# Shaping a minibinder against a Chryseobacterium DUF6705 protein

A loop tryptophan is the landmark of this site on the target, a DUF6705 family protein from Chryseobacterium. It sits among acidic residues beside a sheet, across which an 81-residue minibinder lays its first helix.

Target sequence: MKKILIIELLDYVGTWNNKIITITFKKITNKYDTTFKHYRDYLIGKFIVKDSNGNILFDNTNLSDDQAKIEGVSFRKYGTKYSLIYIDPDLCHMTGSARISFTDATKTKLEWKYSQDNDWVENECFYHGLPYSQRPEPLPSNIILTRQ

Starting binder: MKILEEYIFKVKDPKREFRRIVLTLIFLSDSDEFRSRLLSIKPNRAEFEIKLKNGEEFFIIIELIKDKVYIYIGDPDEVEQ

The predicted pose of the binder on its target:
């Protein structure tokens, strides 16, 4: 069952490391994928991250749907987890992958698990020489998101 | 390896498209229709072995060259004699 794709347009909020993220998920229906040559339904995500004082750290909520930095890819076989990718042209094409699933039947909480791919960071990137702990962290690795 | 098919995509953000294709094939590595196995991954090139449910095997190579993404379908059993 593909429960995640019942999300039409919803905001989810979470916190980590004294930061607050709001991710807006939107369903795109029946869009032709010219590379894979098929029609698909998928989620996109746009987000804003603020520190504990309300200062904006990251904000891509005003991007067009075609430019969304979070894009759904597929469901896992026999599971309820939905795979998404994150690619951020504004952070040297910082790339990562996420898996989301509802924690229960109420669908008010999402488990969000994300890993950043560090092998694709190019030499010209402004954070290439930084330890991982000092690189931009626009997305949390493992949190529960709550529907608003 | 003999190249059977070549697809060329000129897209607005070719780096994004390359990574999307590679990650998609990784996520679909064990589906009902096929199994993909990552053979090699580099910043501008990735290689996969594809095994279809009917037992056919072929390779997919994805390359990022300048402003284009190339996808090659190859078959190691079809010798380019």
């Amino acid at each position: 069952m593909k429960k995640i794709l019942i999300i039409e347009l919803l905001d989810y909020v979470g916190t980590w490391n004294n930061k607050i993220i709001t991710i807006t998920f939107k369903k795109i229906t029946n869009k032709y994928d010219t590379t894979f040559k098929h029609y698909r339904d998928y989620l996109i995500g746009k987000f804003i991250v603020k520190d504990s004082n309300g200062n904006i750290l990251f904000d891509n909520t005003n991007l067009s749907d075609d430019q969304a930095k979070i894009e759904g890819v597929s469901f896992r076989k026999y599971g309820t987890k939905y795979s998404l990718i994150y690619i951020d042209p504004d952070l040297c094409h910082m790339t990562g992958s996420a898996r989301i699933s509802f924690t229960d039947a109420t669908k008010t909480k999402l488990e969000w698990k994300y890993s950043q791919d560090n092998d694709w960071v190019e030499n010209e990137c402004f954070y290439h020489g930084l330890p991982y702990s000092q690189r931009p962290e626009p997305l949390p690795s493992n949190i529960i998101l709550t529907r608003q | 390896m003999k190249i059977l098919e070549e697809y060329i995509f000129k897209v607005k953000d070719p780096k994004r498209e390359f990574r999307r294709i590679v990650l998609t094939l990784i996520f679909l590595s064990d589906s009902d229709e096929f199994r993909s196995r990552l053979l090699s991954i580099k910043p501008n090139r990735a290689e996969f072995e594809i095994k279809l449910k009917n037992g056919e095997e072929f390779f997919i190579i994805i390359e990022l060259i300048k402003d284009k993404v190339y996808i090659y379908i190859g078959d190691p059993d079809e010798v380019e004699q």

All structures and binding effects here are computed, and would need experiments to confirm them. Each step mutates the current lead, meaning the best binder so far.

## The helix across the sheet

Step 1 combines Arg16→Tyr, Arg19→Val and Arg20→Met in the helix. Arg16 pairs with target Glu71, Arg19 hydrogen-bonds to target Thr95 and the His93 and Trp120 backbones, and Arg20 bridges target Asp33 and Glu71. The predicted loss is large. Tyr16 still hydrogen-bonds to Glu71, but Val19 and Met20 offer only packing, probably a poor substitute for the charged network.

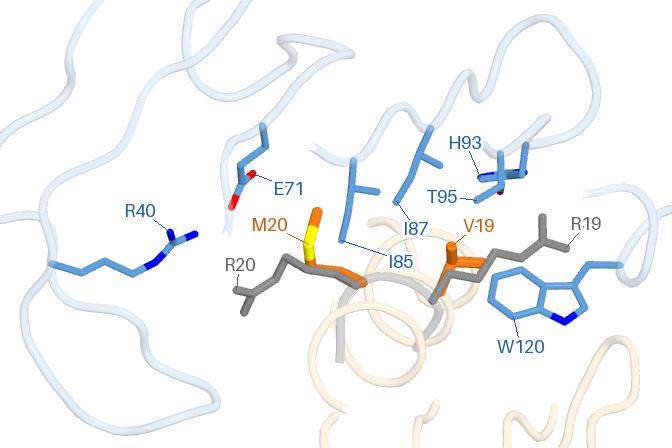
Arg20→Met and Arg19→Val with target Glu71, Ile87 and Trp120, showing old side chains in gray, new in orange and target residues in blue. Here and below, any dashes link polar atoms that lie close in one sampled model; a bond that most other predictions lack is treated as absent in the text.

Step 2 makes Asp13→Pro, Thr24→Ser and Leu28→Gly. Loop residue Asp13 hydrogen-bonds to target His93, while in the helix Thr24 rests on target Phe36 and Leu28 grazes target Ser74. The predicted effect is negative. Ser24 keeps its contact, but Pro13 lets go of His93. That lost bond, or a helix loosened by glycine, could be responsible.

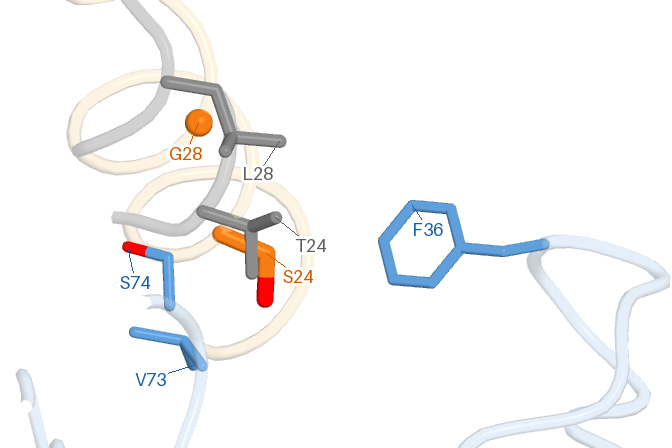
Thr24→Ser and Leu28→Gly near target Phe36, Val73 and Ser74.

Step 3 tries Arg19→Gln and Arg20→Ile in the arginine network, plus Lys42→Glu on the second strand, which brushes target Trp120. The set is predicted to destabilize the complex strongly. Glu42 gains a backbone hydrogen bond to Trp120, but Gln19 bonds only to target His93 and Ile20 cannot form salt bridges. Those polar losses likely dominate.

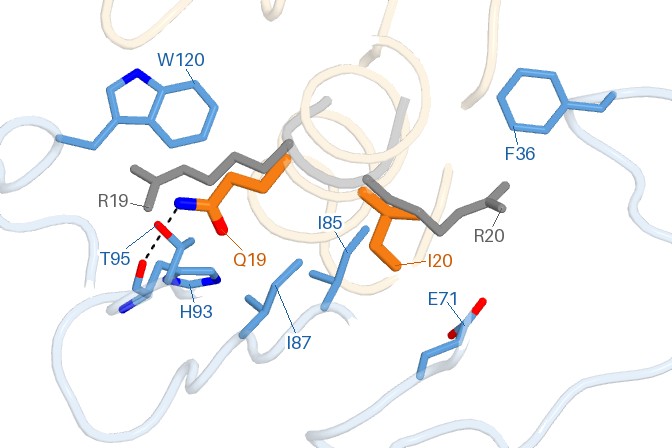
Arg19→Gln and Arg20→Ile with target Glu71, His93 and Trp120.

Step 4 brings Arg19→Pro, Val22→Gln and Leu28→Phe. Arg19 and Val22 both lie against target Trp120, and Leu28 skims target Ser74. Binding is predicted to diminish sharply, and no reliable bound arrangement emerges. Proline may distort the helix, though there are no dependable contacts to judge by.

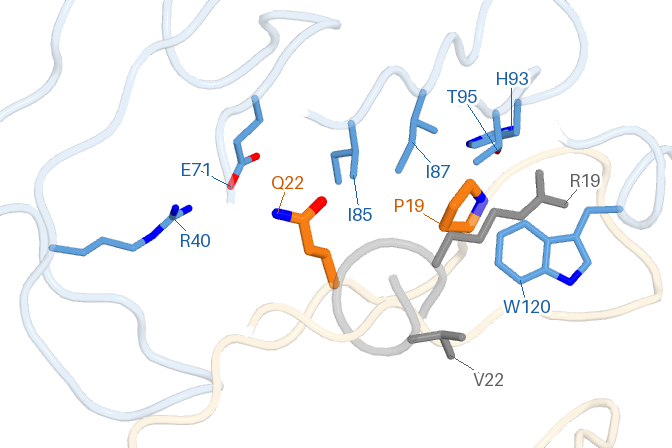
Arg19→Pro and Val22→Gln laid onto the earlier design's pose, near target His93, Thr95 and Trp120.

Step 5 introduces Phe9→Ser, Glu17→Tyr and Phe27→Ser. Phe9, on the first strand, touches target Thr35. In the helix, Glu17 hydrogen-bonds to that threonine and Phe27 covers target Val73, Ser83, Ile85 and Ser97. The result is a predicted loss. Tyr17 keeps the hydrogen bond, but Ser9 disengages and Ser27 reaches only Val73, suggesting that too much hydrophobic surface is gone.

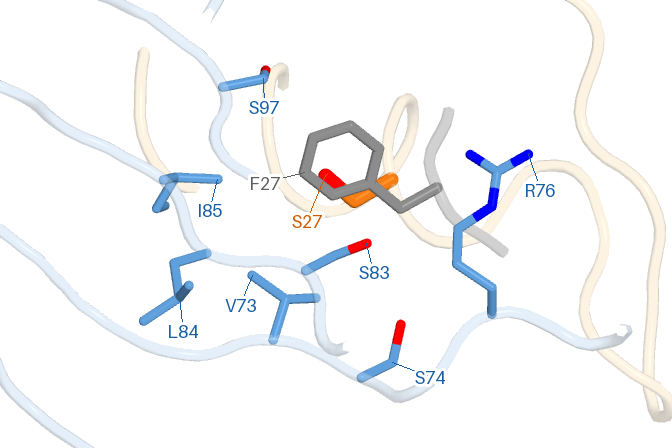
Phe27→Ser over target Val73, Ser83, Ile85 and Ser97.

## Around the tryptophan loop

Step 6 applies Arg35→Glu, Ile41→Arg and Pro43→Asn to the binder's second strand and following loop. Arg35 has no lasting contact, Ile41 leans on target Trp120, and Pro43 just reaches it. This is predicted to stabilize the complex, and it replaces the starting design as the current lead. Arg41 keeps the tryptophan contact and adds salt bridges to target Asp117 and Asp119. Since Glu35 and Asn43 engage little, charge matching is the likeliest reason, although it is not isolated.

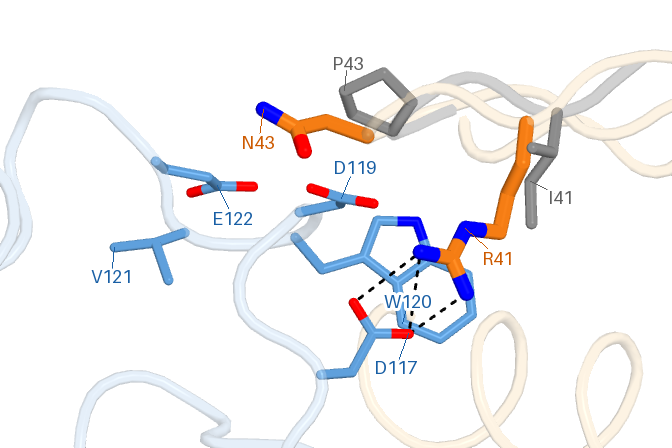
Ile41→Arg and Pro43→Asn beside target Asp117, Asp119 and Trp120.

Step 7 makes Arg19→Lys, Phe27→Leu and Ser29→Gly in the helix. Arg19 bonds to target His93, Thr95 and Trp120, Phe27 covers the patch around target Val73, and Ser29 has no steady partner. The predicted effect is positive, and all three carry forward. Lys19 retains both backbone hydrogen bonds, Leu27 covers most of the same patch, and Gly29 stays free. Binder Arg20 regains contact with target Ile85, so the helix may seat better, but no single cause stands out.

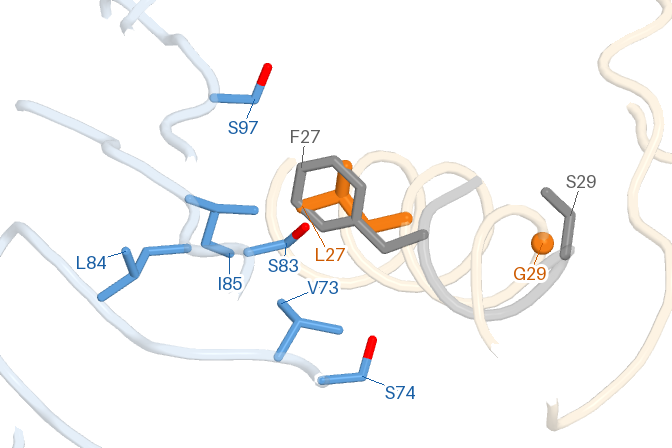
Phe27→Leu and Ser29→Gly with target Val73, Ser83 and Ile85.

Step 8 tests Phe9→Trp, Lys19→Gln and Val22→Ala. Phe9 meets target Thr35, while the other two contact target Trp120. The trio is predicted to diminish binding. Ala22 still touches the tryptophan, but Trp9 leaves Thr35 and Gln19 again misses the Trp120 backbone. A long, cationic donor at position 19 may suit these backbone carbonyls better.

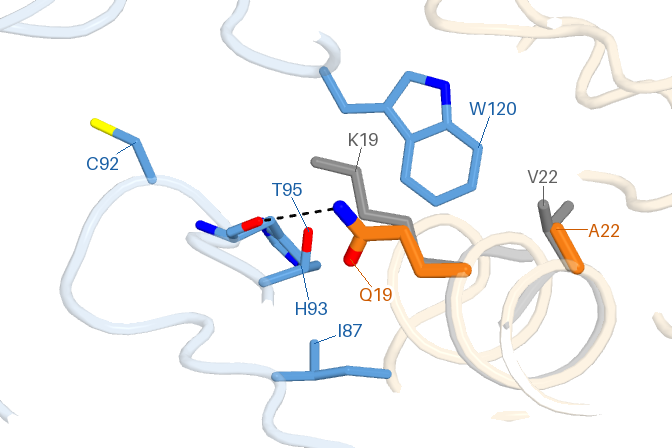
Lys19→Gln and Val22→Ala against target His93, Thr95 and Trp120.

## The flanking loops and the sheet between them

Step 9 combines Ile21→Val, Asp32→Thr and Lys42→Ser. Helical Ile21 contacts target Thr35 and Phe36, loop residue Asp32 meets target Lys77, and Lys42 bonds through its backbone to target Trp120. Predicted binding is about the same, so the current lead stays. Val21 keeps Phe36 and Thr32 only grazes Lys77. Ser42 preserves the backbone bond, which plausibly needs no particular side chain.

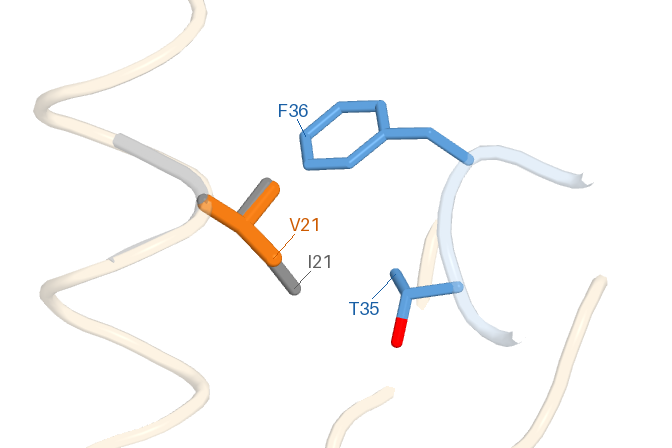
Ile21→Val beside target Thr35 and Phe36.

Step 10 makes Glu17→Asp, Leu25→Phe and Ser31→Asp. Glu17 bonds to target Thr35, helical Leu25 skims target Phe36, and loop residue Ser31 lightly meets target Ser74 through Lys77. This is predicted to destabilize the complex. Phe25 remains marginal, neither aspartate holds a contact, and binder Asp30 loses its backbone bond to target Lys77. Asp17 may simply be too short to reach Thr35.

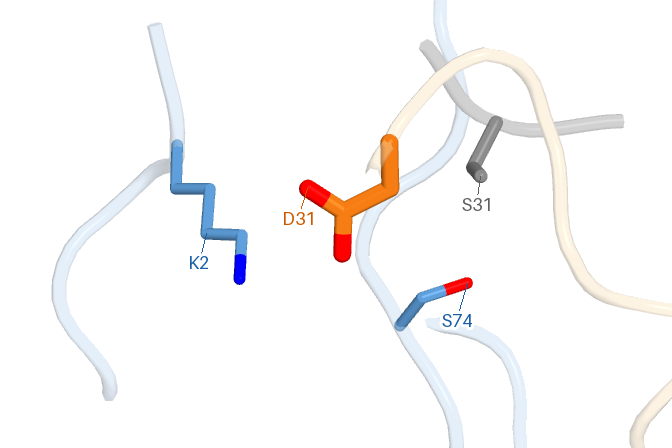
Ser31→Asp with target Lys2 and Ser74, the old binder laid onto the new pose.

Step 11 tries Glu17→Arg, Leu25→Phe and Leu27→Val, at positions facing target Thr35, Phe36 and the Val73 patch respectively. The predicted effect is roughly neutral. Arg17 bonds to Thr35 despite the reversed charge, suggesting that reach matters more. Phe25 now settles on Phe36, perhaps offsetting the retreat of Val27 to Val73 alone.

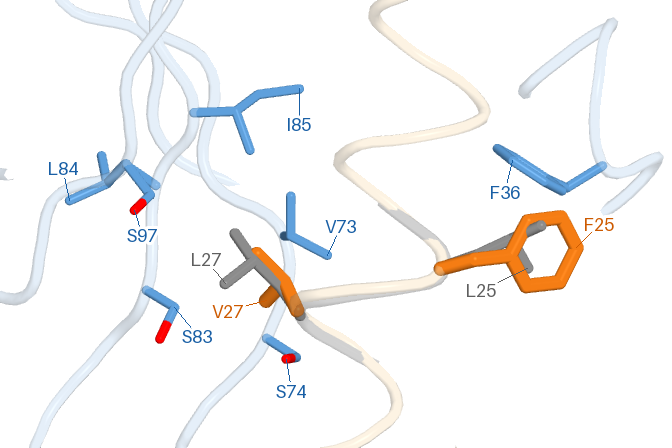
Leu27→Val and Leu25→Phe near target Phe36, Val73 and Ile85.

Step 12 brings Phe9→Ile, Ile21→Val and Asn43→Glu. Phe9 and Ile21 share target Thr35, and Asn43 lies against target Glu122. There is no clear predicted gain or loss. Ile9 holds Thr35 and Val21 holds target Phe36. Glu43 approaches the like charges of target Glu122 and Glu124, a repulsion that solvent may soften.

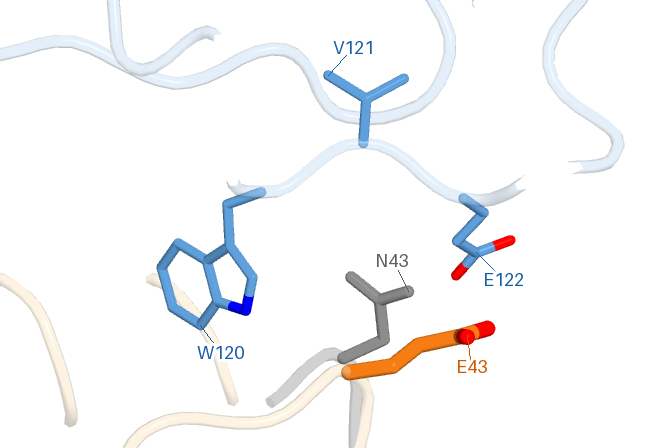
Asn43→Glu next to target Trp120, Val121 and Glu122.

Step 13 applies Phe9→Tyr and Glu17→Leu to two partners of target Thr35, and Asp32→Ser to a partner of target Lys77. Predicted stability is essentially unchanged. Tyr9 adds a hydrogen bond to the Thr35 backbone, Leu17 rests against that residue, and Ser32 scarcely reaches Lys77. Packing can apparently stand in for the hydrogen bond at position 17.

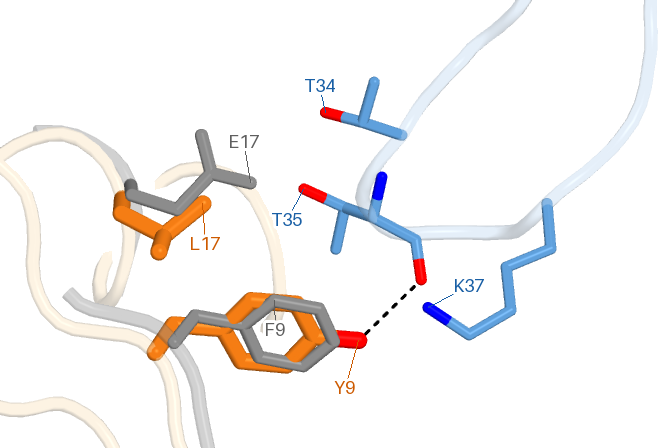
Phe9→Tyr and Glu17→Leu around target Thr34, Thr35 and Lys37.

Step 14 makes Arg20→Gln, Arg41→Glu and Lys42→Val. Arg20 pairs with target Asp33 and Glu71, Arg41 pairs with target Asp117, and Lys42 bonds to target Trp120. The predicted effect is strongly negative. Gln20 merely touches target Ile87, Glu41 and Val42 disengage, and binder Lys19 loses both hydrogen bonds. Removing positive charge opposite two acidic patches probably unseats the interface.

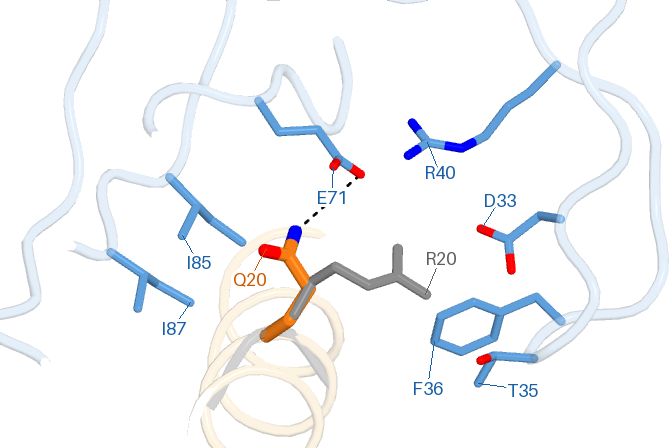
Arg20→Gln among target Asp33, Phe36, Glu71 and Ile87.

Step 15 tests Thr24→Ile, Ser31→Glu and Lys42→Ser. Thr24 contacts target Phe36, Ser31 brushes the stretch around target Arg76, and Lys42 bonds to target Trp120. Predicted binding holds about level. Ile24 adds target Val73, Ser42 keeps its bond, and Glu31 forms salt bridges with target Arg76 and Arg99. These may be cancelled by the lost links from binder Asp30 to target Lys77 and from binder Arg41 to target Asp117.

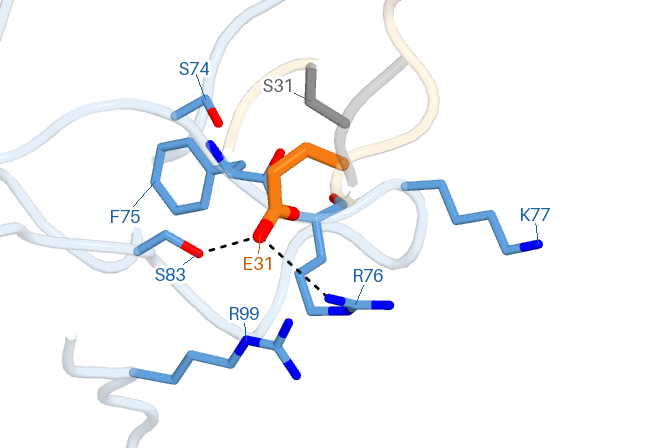
Ser31→Glu with target Arg76, Ser83 and Arg99.

Step 16 combines Arg16→Met, Glu17→Leu and Lys42→Met. Arg16 bonds to the backbones of target Asp66 and Ala68, Glu17 to target Thr35, and Lys42 to target Trp120. The complex is predicted to be about as stable as before. Met16 lies on target Ile87 and Pro89, Leu17 meets Thr35, and Met42 retains the backbone bond. Position 16 therefore seems not to need a charge.

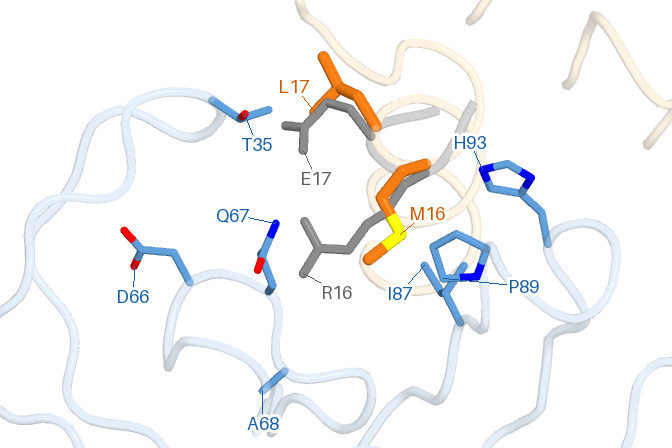
Arg16→Met and Glu17→Leu near target Thr35, Ile87 and Pro89.

Step 17 introduces Glu17→Ala, Ser31→Asp and Arg41→Ser. Glu17 holds target Thr35, Ser31 skims target Arg76 and its neighbors, and Arg41 engages target Asp117 and Trp120. The outcome is a predicted loss. Asp31 now bonds to target Ser74, Ser83 and Arg99, but Ala17 loses contact and Ser41 offers only a hydrogen bond to Trp120. The two shortened side chains likely cost more than Asp31 returns.

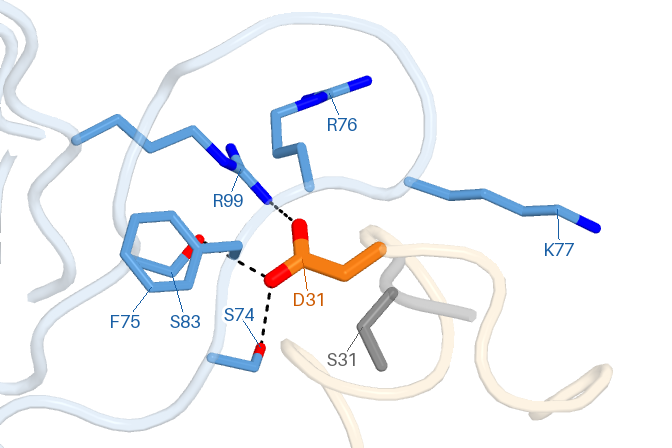
Ser31→Asp with target Ser74, Lys77, Ser83 and Arg99.

## The whole interface

The best design overall comes from step 7, carrying Arg19→Lys, Phe27→Leu and Ser29→Gly on top of Arg35→Glu, Ile41→Arg and Pro43→Asn.

Final binder: MKILEEYIFKVKDPKREFKRIVLTLILLGDSDEFESRLLSRKNNRAEFEIKLKNGEEFFIIIELIKDKVYIYIGDPDEVEQ

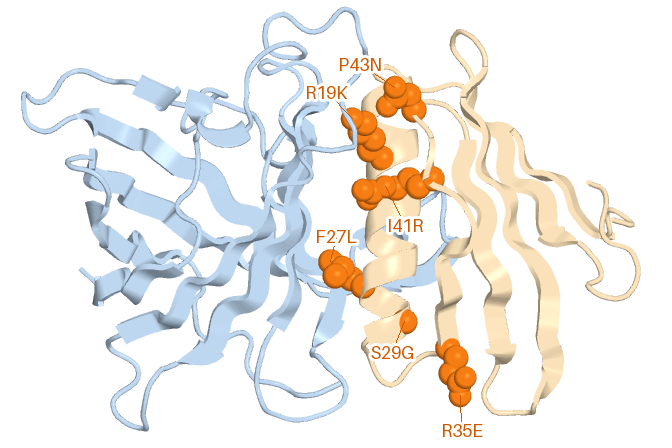
The final complex, with the target pale blue, the binder pale orange and side chains that differ from the start as orange spheres.

Because mutations come in groups, preferences at single positions are inferences. The predictions favor three cationic anchors on the binder: Arg20 for target Asp33 and Glu71, lysine or arginine at 19 for the target His93 and Trp120 backbones, and Arg41 against Trp120 and its acidic loop. Around these, they favor a hydrophobic residue such as leucine at 27, and side chains that stay on target Thr35: phenylalanine, tyrosine or isoleucine at 9, and glutamate, arginine or leucine at 17. Binder positions 16, 21, 32, 42 and 43 tolerate some variation, and extra contacts at 31 bring no net predicted gain.

The predictions argue against neutralizing or reversing the anchors, putting proline in the helix, or shrinking the partners of target Thr35 until they no longer reach it.